# Mutating a minibinder against migration and invasion enhancer 1

How can a small helical protein hold a surface that mixes hydrophobic side chains, charged groups and the polar backbone of a β-strand? Covering hydrophobic groups is generally favorable, but polar groups that lose their water need new partners. This is the problem posed by the target, migration and invasion enhancer 1 from Endopterygota.

Target sequence: MMSVNDSDKKVIRVNVEYCGVCDYGGHCVALAKTIRESTPNAVVYCKRGRQGSFEITVNDKLIYSKMQTMAIPDYEEVAQVVQDVSQGSEPREIKGQQPINCAIV

Starting binder sequence: SEKLRIVNKVLKLFKKLKKGTLTDKDIDKMADEMLKLHKRDAKAFQKLADAVEDVADKEFKGDKDGFMDFYNFYDEIVYITLVKKANQ

A model of the two together, with the target as the first chain:
């Protein structure tokens, strides 16, 4: 008999690597507040790391990379991913919509 | 308020961490106290982070690294609290 754990009992680990020299710590705190408002069983760790970074994992799966998208993420979109995980979904990636990319012809 | 009282206790524990005198028992007692708040008033527990930010702004004014270290320390205790809740 397979017991599916109720999603309301899972603790969700969100890790954010952010650029300290870029002063992105404030963005990480704001993101953490947004996530906790929608998902009380999520914990967000804000860890200073690589220059230019804002890299988000949910339960060890990378879901957002500023080094790829070149933008700070929409906090509500990230919070939706985390909430979906609390309801039993797998962490999905946010690819981000880049502005029209002038560097690509 | 109860949120402010709890956060000021977390700040005291953070100072023990910086001095190297923090014990696992200190952390466990704080997590138990947070768990009791969570059971009584889940919304007050959810808003505890706002009180953390307010206390950290005053305590670490002009010290962004200290602010983040304290916030992360608070988050570690929240993690322990939520694990305790999940195991009940």
């Amino acid at each position: 008999m397979m017991s599916v754990n109720d999603s309301d009992k899972k603790v969700i680990r969100v890790n954010v690597e952010y650029c300290g020299v870029c002063d992105y710590g404030g963005h990480c705190v704001a993101l953490a507040k947004t996530i906790r408002e929608s998902t009380p069983n999520a914990v967000v760790y804000c860890k200073r790391g690589r220059q230019g970074s804002f890299e988000i994992t949910v339960n060890d799966k990378l879901i957002y990379s500023k080094m790829q998208t070149m933008a700070i993420p929409d906090y509500e979109e990230v919070a939706q991913v985390v909430q979906d995980v609390s309801q039993g979904s797998e962490p999905r990636e946010i690819k981000g919509q880049q502005p029209i990319n002038c560097a690509i012809v | 308020s109860e949120k402010l009282r709890i956060v000021n206790k977390v700040l005291k524990l953070f100072k023990k961490l910086k001095k190297g005198t923090l014990t696992d028992k200190d952390i466990d007692k704080m997590a138990d106290e947070m768990l009791k708040l969570h059971k009584r008033d889940a919304k007050a527990f959810q808003k505890l982070a706002d009180a953390v930010e307010d206390v950290a702004d005053k305590e670490f004014k002009g010290d962004k690294d200290g602010f983040m270290d304290f916030y992360n320390f608070y988050d570690e205790i929240v993690y322990i609290t939520l694990v305790k809740k999940a195991n009940q």

All structures and binding effects described here are computed predictions rather than measurements. Each variant mutates the working design, the best binder so far, which is initially the 88-residue starting sequence.

1. Is Val83Leu harmful or helpful? Neither, apparently: predicted binding is about the same. This mutation in binder helix 4 slightly enlarges a hydrophobic side chain. Neither version can be placed reliably on the target, so there are no contacts to compare, and the starting design stays.

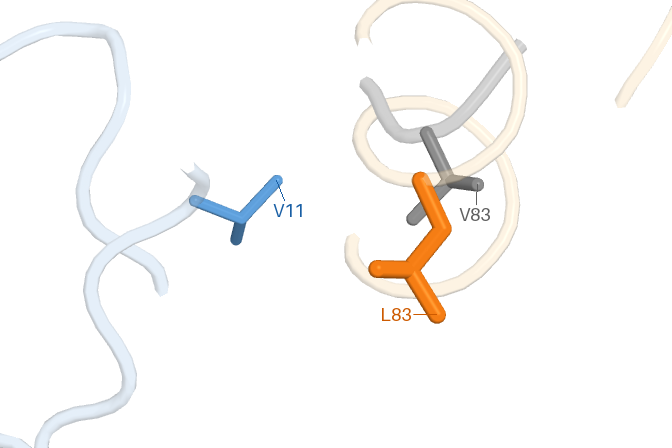
Val83Leu near target Val11, with the old side chain gray, the new one orange and the target blue. These views use one predicted model apiece and draw its polar contacts as dashes; the text counts only contacts that most of the models share.

2. Does the Leu82Asn variant bind more tightly or more loosely than the working design? More loosely, by prediction. A hydrophobic side chain on helix 4 becomes a polar amide, but without a dependable arrangement for either complex, the cause is uncertain. Leu82 stays.

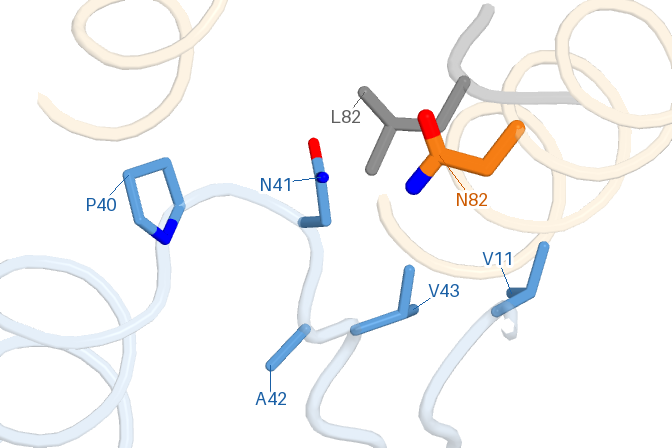
Leu82Asn with target Val11, Pro40, Asn41 and Val43.

3. If the Gln46Asn + Met68Phe variant were made, would it lose grip on the target? Yes, its grip is expected to loosen. An amide side chain on helix 3 shortens, and a flexible side chain on helix 4 becomes aromatic. The binder's position remains unresolved, so contacts offer no explanation. Neither mutation is kept.

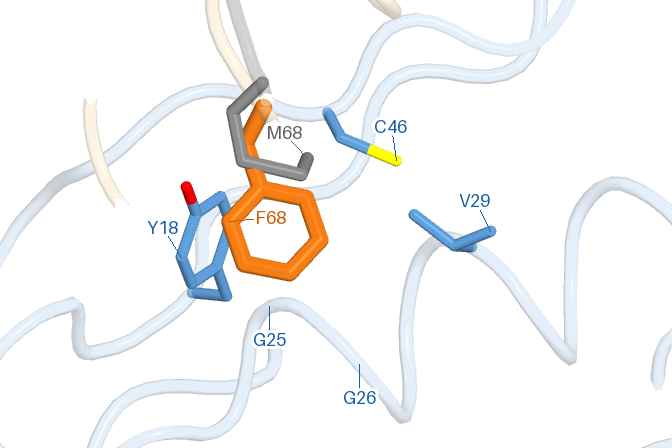
Met68Phe with target Tyr18, Gly25, Val29 and Cys46.

4. Is Lys39Asn + Tyr71Arg harmful or helpful? Very helpful, the prediction suggests. The binder now takes a well-defined position, although the new residues' contacts do not explain why. Asn39 on helix 2 makes no lasting contact, and Arg71 on helix 4 lies near target Arg36, where like charges would ordinarily repel. Neither mutation can be credited alone, and both enter the working design.

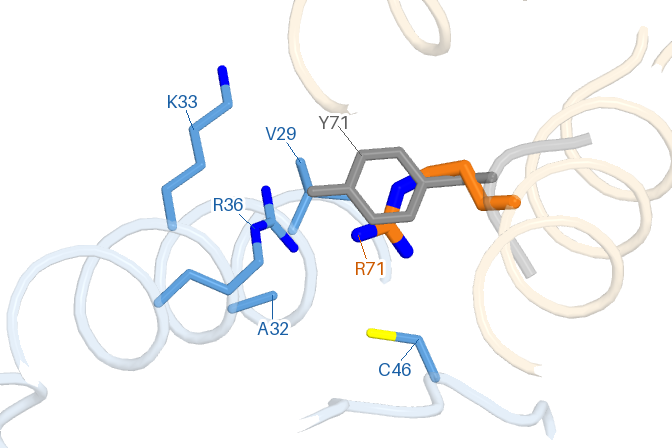
Tyr71Arg with target Val29, Ala32, Lys33 and Arg36.

5. Does Asp69Tyr + Glu76Asn make binding tighter or looser? Far looser, as modelled. On helix 4 of the working design, Asp69 forms a salt bridge with target Arg48, while Glu76 pairs with target Arg13 and hydrogen-bonds to target Tyr45. The variant has no reliable placement and is dropped. Losing one or both carboxylates opposite these arginines is a plausible cause.

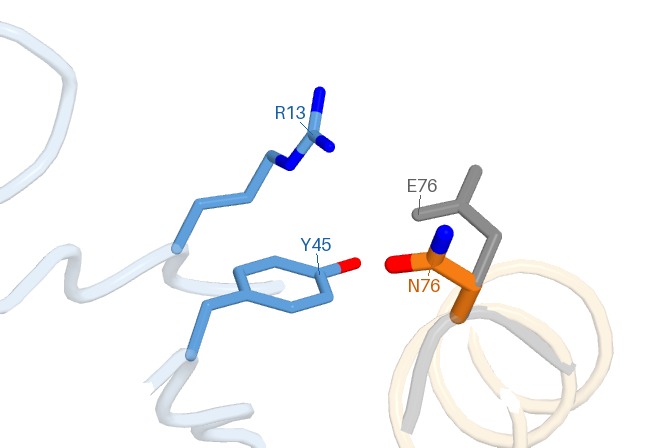
Glu76Asn laid onto the earlier design's pose, with target Arg13 and Tyr45.

6. Would the Gln46Tyr + Lys64Glu variant lose grip? No, its predicted grip tightens. On helix 3, Gln46 only grazes target Arg36 and Pro40, whereas Tyr46 rests against target Met2, Pro40 and Asn41. On helix 4, Lys64Glu gives up a salt bridge to target Asp23 for faint contact with target Tyr18, Gly25 and Arg48. Elsewhere, binder Asn72 gains packing against target Tyr45, and binder Asp75 gains a salt bridge to target Arg36 and a hydrogen bond to the backbone of target Val44. The broad ring and a better-seated helix may outweigh the lost charge pair, but the two mutations' effects cannot be separated. Both are carried forward.

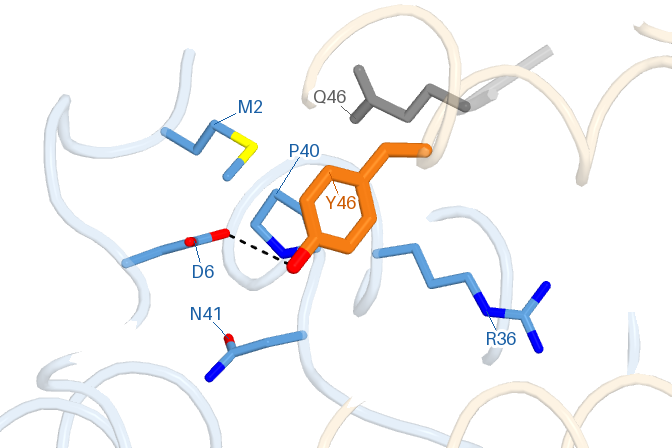
Gln46Tyr with target Met2, Arg36, Pro40 and Asn41.

7. Is Asp75Asn + Tyr79Met harmful or helpful? Very harmful, according to the prediction. Besides its polar contacts, Asp75 lies against target Val43 and Tyr45, while Tyr79, a turn further along helix 4, covers target Val11, Arg13 and Val43. The variant removes both a charge and a ring, and no longer settles into a clear position. Either loss could be responsible, and neither mutation is kept.

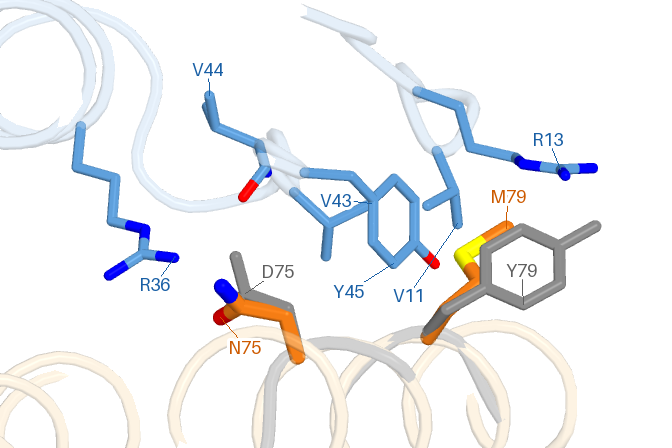
Asp75Asn + Tyr79Met laid onto the earlier design's pose, with target Val11, Arg13, Arg36, Val43 and Tyr45.

8. Does the Asp75Ser variant bind more tightly or more loosely? More tightly, by prediction. Serine keeps the hydrogen bond to the backbone of target Val44 and the packing against target Tyr45. The salt bridge to target Arg36 disappears, as do the contacts that binder positions 75 and 78 make with target Val43. These losses do not explain a gain, but a small hydroxyl may be cheaper to bury beside the strand than a carboxylate. Ser75 joins the working design.

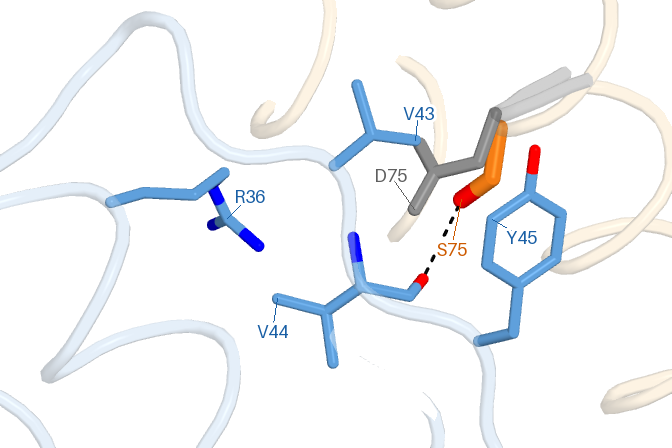
Asp75Ser with target Arg36, Val43, Val44 and Tyr45.

9. Would Asn72Met cost the binder its grip? Yes, the computed grip loosens greatly. Asn72 on helix 4 sits against target Tyr45 and hydrogen-bonds to the backbone of target Cys46. Methionine has no amide to make that bond, which may be why the variant lacks a dependable position. Asn72 stays.

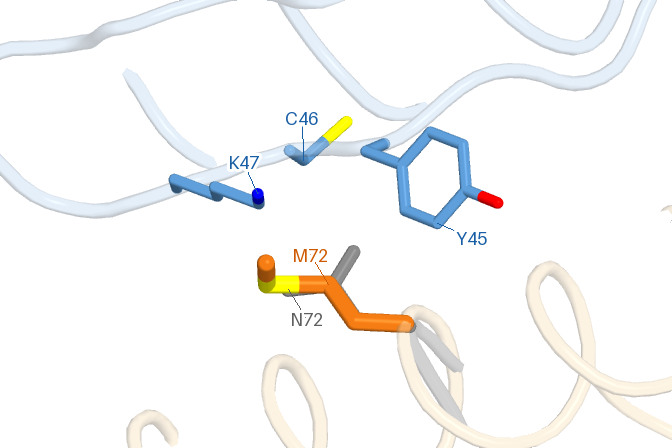
Asn72Met laid onto the earlier design's pose, with target Tyr45, Cys46 and Lys47.

10. Is Met68Asn harmful or helpful? Apparently very harmful to predicted binding. Met68 on helix 4 nestles among target Tyr18, Gly25, Val29 and Cys46. Asn68 instead meets target Lys47 and Arg48, hydrogen-bonding to the latter's backbone. That bond probably cannot repay the loss of packing on a largely hydrophobic patch, and Met68 is retained.

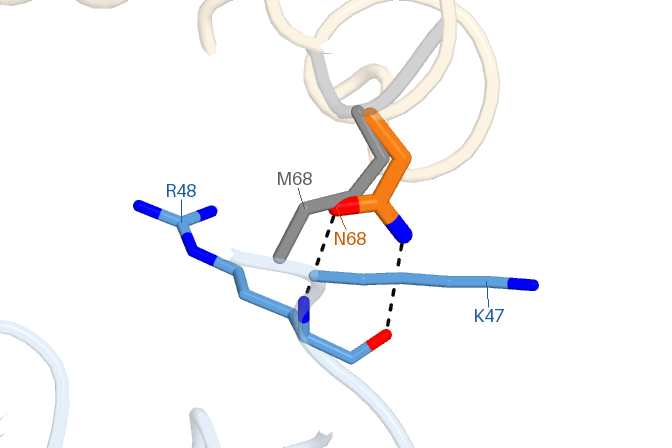
Met68Asn with target Lys47 and Arg48, the old binder laid onto the new pose.

11. Does Met68Val + Tyr79His bind more tightly or more loosely than the working design? Much more loosely, as modelled. No reliable complex emerges. Valine may be too short for the patch that Met68 reaches, and the smaller, more polar histidine may cover target Val11, Arg13 and Val43 poorly. The blame cannot be divided, and both are discarded.

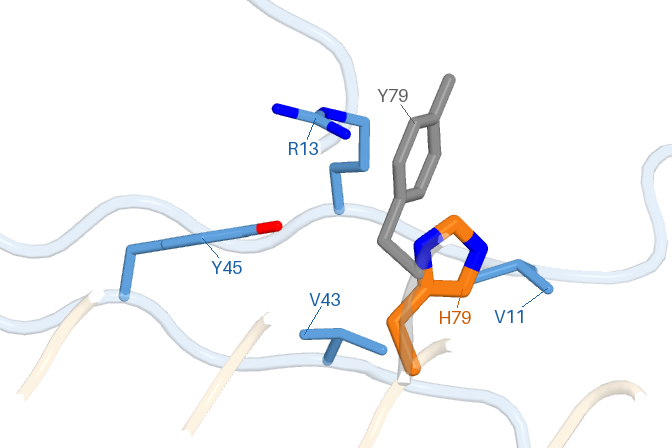
Tyr79His with target Val11, Arg13, Val43 and Tyr45.

12. If the Glu76Ile + Tyr79Trp variant were made, would it lose grip? Yes, a large loss is predicted. Isoleucine cannot reproduce the polar bonds of Glu76 to target Arg13 and Tyr45, and tryptophan may be too bulky where Tyr79 fits. Either could account for the variant's uncertain placement. The working design is unchanged.

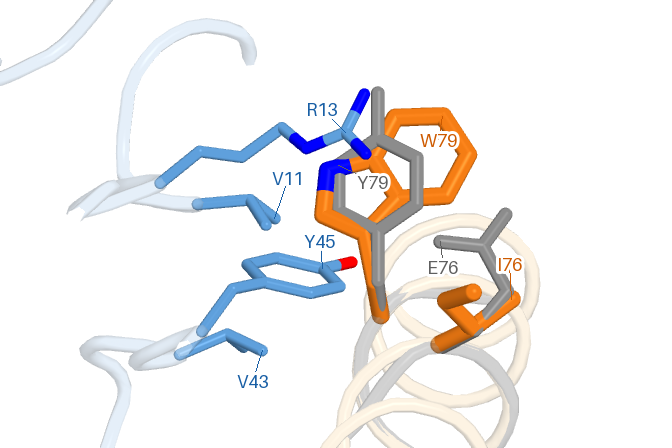
Glu76Ile + Tyr79Trp laid onto the earlier design's pose, with target Val11, Arg13, Val43 and Tyr45.

13. Is Tyr79Phe + Gln88Met harmful or helpful? Very harmful, the prediction indicates. Phe79 still covers target Val11, Arg13 and Val43, while the binder's terminal residue 88 loses only a glancing contact with target Met2. The contacts hardly explain so large a drop. The tyrosine hydroxyl may matter, but this pair does not isolate it. Neither mutation is kept.

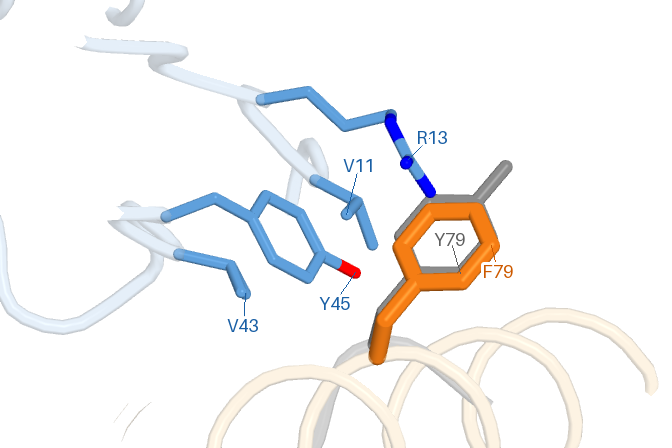
Tyr79Phe with target Val11, Arg13, Val43 and Tyr45.

14. Does Phe67Tyr tighten or loosen binding? Neither; the variant is predicted to bind about as well. Either ring on helix 4 only brushes target Val29, so the added hydroxyl probably has little to act on. Binder Arg71 gains packing against that same valine without evident benefit, and Phe67 stays.

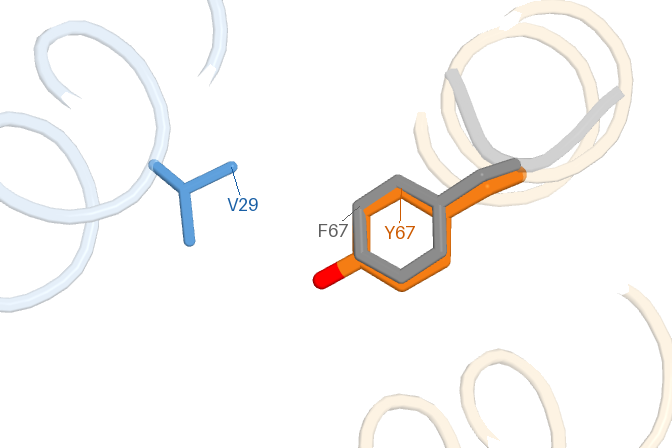
Phe67Tyr with target Val29.

15. Would the Asp50Leu + Ser75Lys variant lose grip? Yes, its grip is expected to loosen sharply. Leucine cannot make the salt bridge that Asp50 on helix 3 forms with target Arg36. Lysine puts a long, positive side chain where serine bonds to the backbone of target Val44. Lost charge pairing, crowding or both could explain why no clear complex forms, and the pair is dropped.

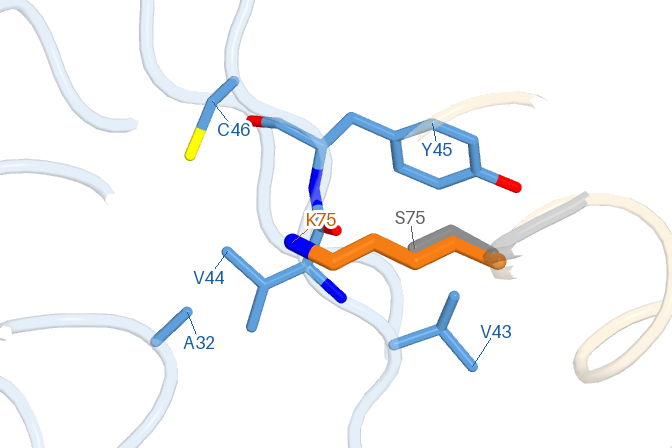
Ser75Lys laid onto the earlier design's pose, with target Ala32, Val43, Val44 and Tyr45.

16. Is Tyr79Met alone harmful or helpful? Very harmful, by prediction. Without the ring lying across target Val11, Arg13 and Val43, the binder has no dependable position. A slender, flexible chain seemingly cannot replace tyrosine here, and Tyr79 stays. This mutation could by itself explain variant 7, leaving the effect of Asp75Asn unknown.

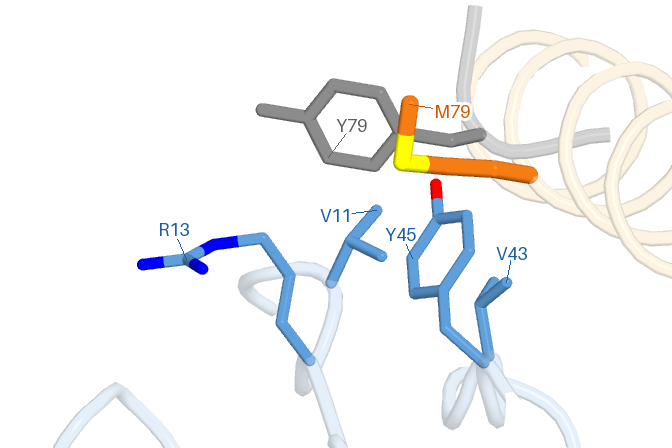
Tyr79Met with target Val11, Arg13, Val43 and Tyr45.

17. Does Arg71Glu + Leu82Ala bind more tightly or more loosely? Far more loosely, as computed. Glutamate might seem a better neighbor for target Arg36 than Arg71 is, yet the variant cannot be placed reliably. Alanine probably gives up the packing of Leu82 against target Val11 and Asn41, which would fit the earlier Leu82Asn result, but losing Arg71 may also matter. Neither mutation is kept.

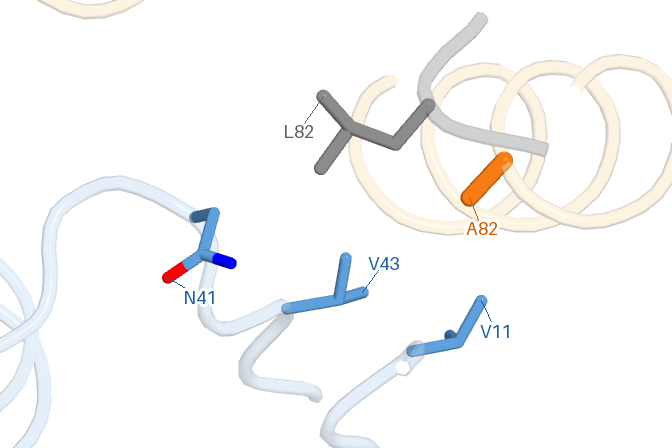
Leu82Ala with target Val11, Asn41 and Val43.

The best design overall is variant 8, which carries Lys39Asn + Gln46Tyr + Lys64Glu + Tyr71Arg + Asp75Ser. It is predicted to bind far better than the start, with a confidently modelled interface.

Final binder sequence: SEKLRIVNKVLKLFKKLKKGTLTDKDIDKMADEMLKLHNRDAKAFYKLADAVEDVADKEFKGDEDGFMDFRNFYSEIVYITLVKKANQ

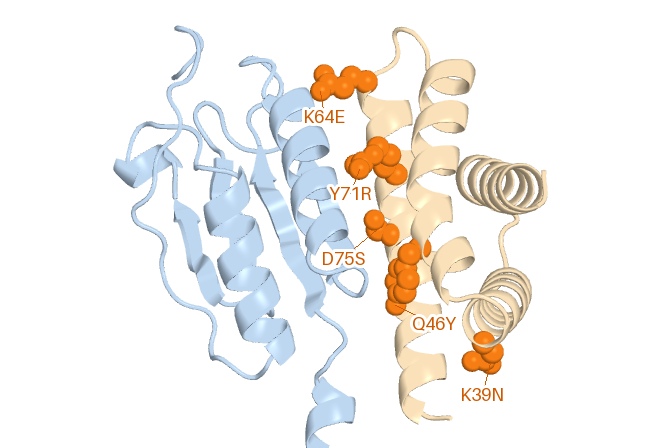
The final complex, with the target pale blue, the binder pale orange and the side chains that differ from the start as orange spheres.

The predictions favor an interface carried mainly by binder helix 4. For packing, they favor a long hydrophobic Met68 against target Tyr18, Gly25, Val29 and Cys46, Tyr79 across target Val11, Arg13 and Val43, and Leu82 against target Val11 and Asn41. Between these, the compact polar Asn72 and Ser75 hydrogen-bond to the target's strand backbone. Helix 3 adds the Tyr46 ring against target Pro40 and Asn41. Binder acids Asp50, Asp65 and Glu76 pair with target Arg36, Arg48 and Arg13, respectively, although none is tested alone.

The predictions argue against a short polar residue at binder position 68, methionine at 72 or 79, and asparagine at 82. Every variant that replaces Tyr79 or removes Asp50 or Glu76 fares much worse, though mostly with a second mutation present. Charge alone is an incomplete guide: serine is favored over a salt-bridging aspartate at 75, and the best design tolerates binder Glu64 near target Asp23 and binder Arg71 near target Arg36.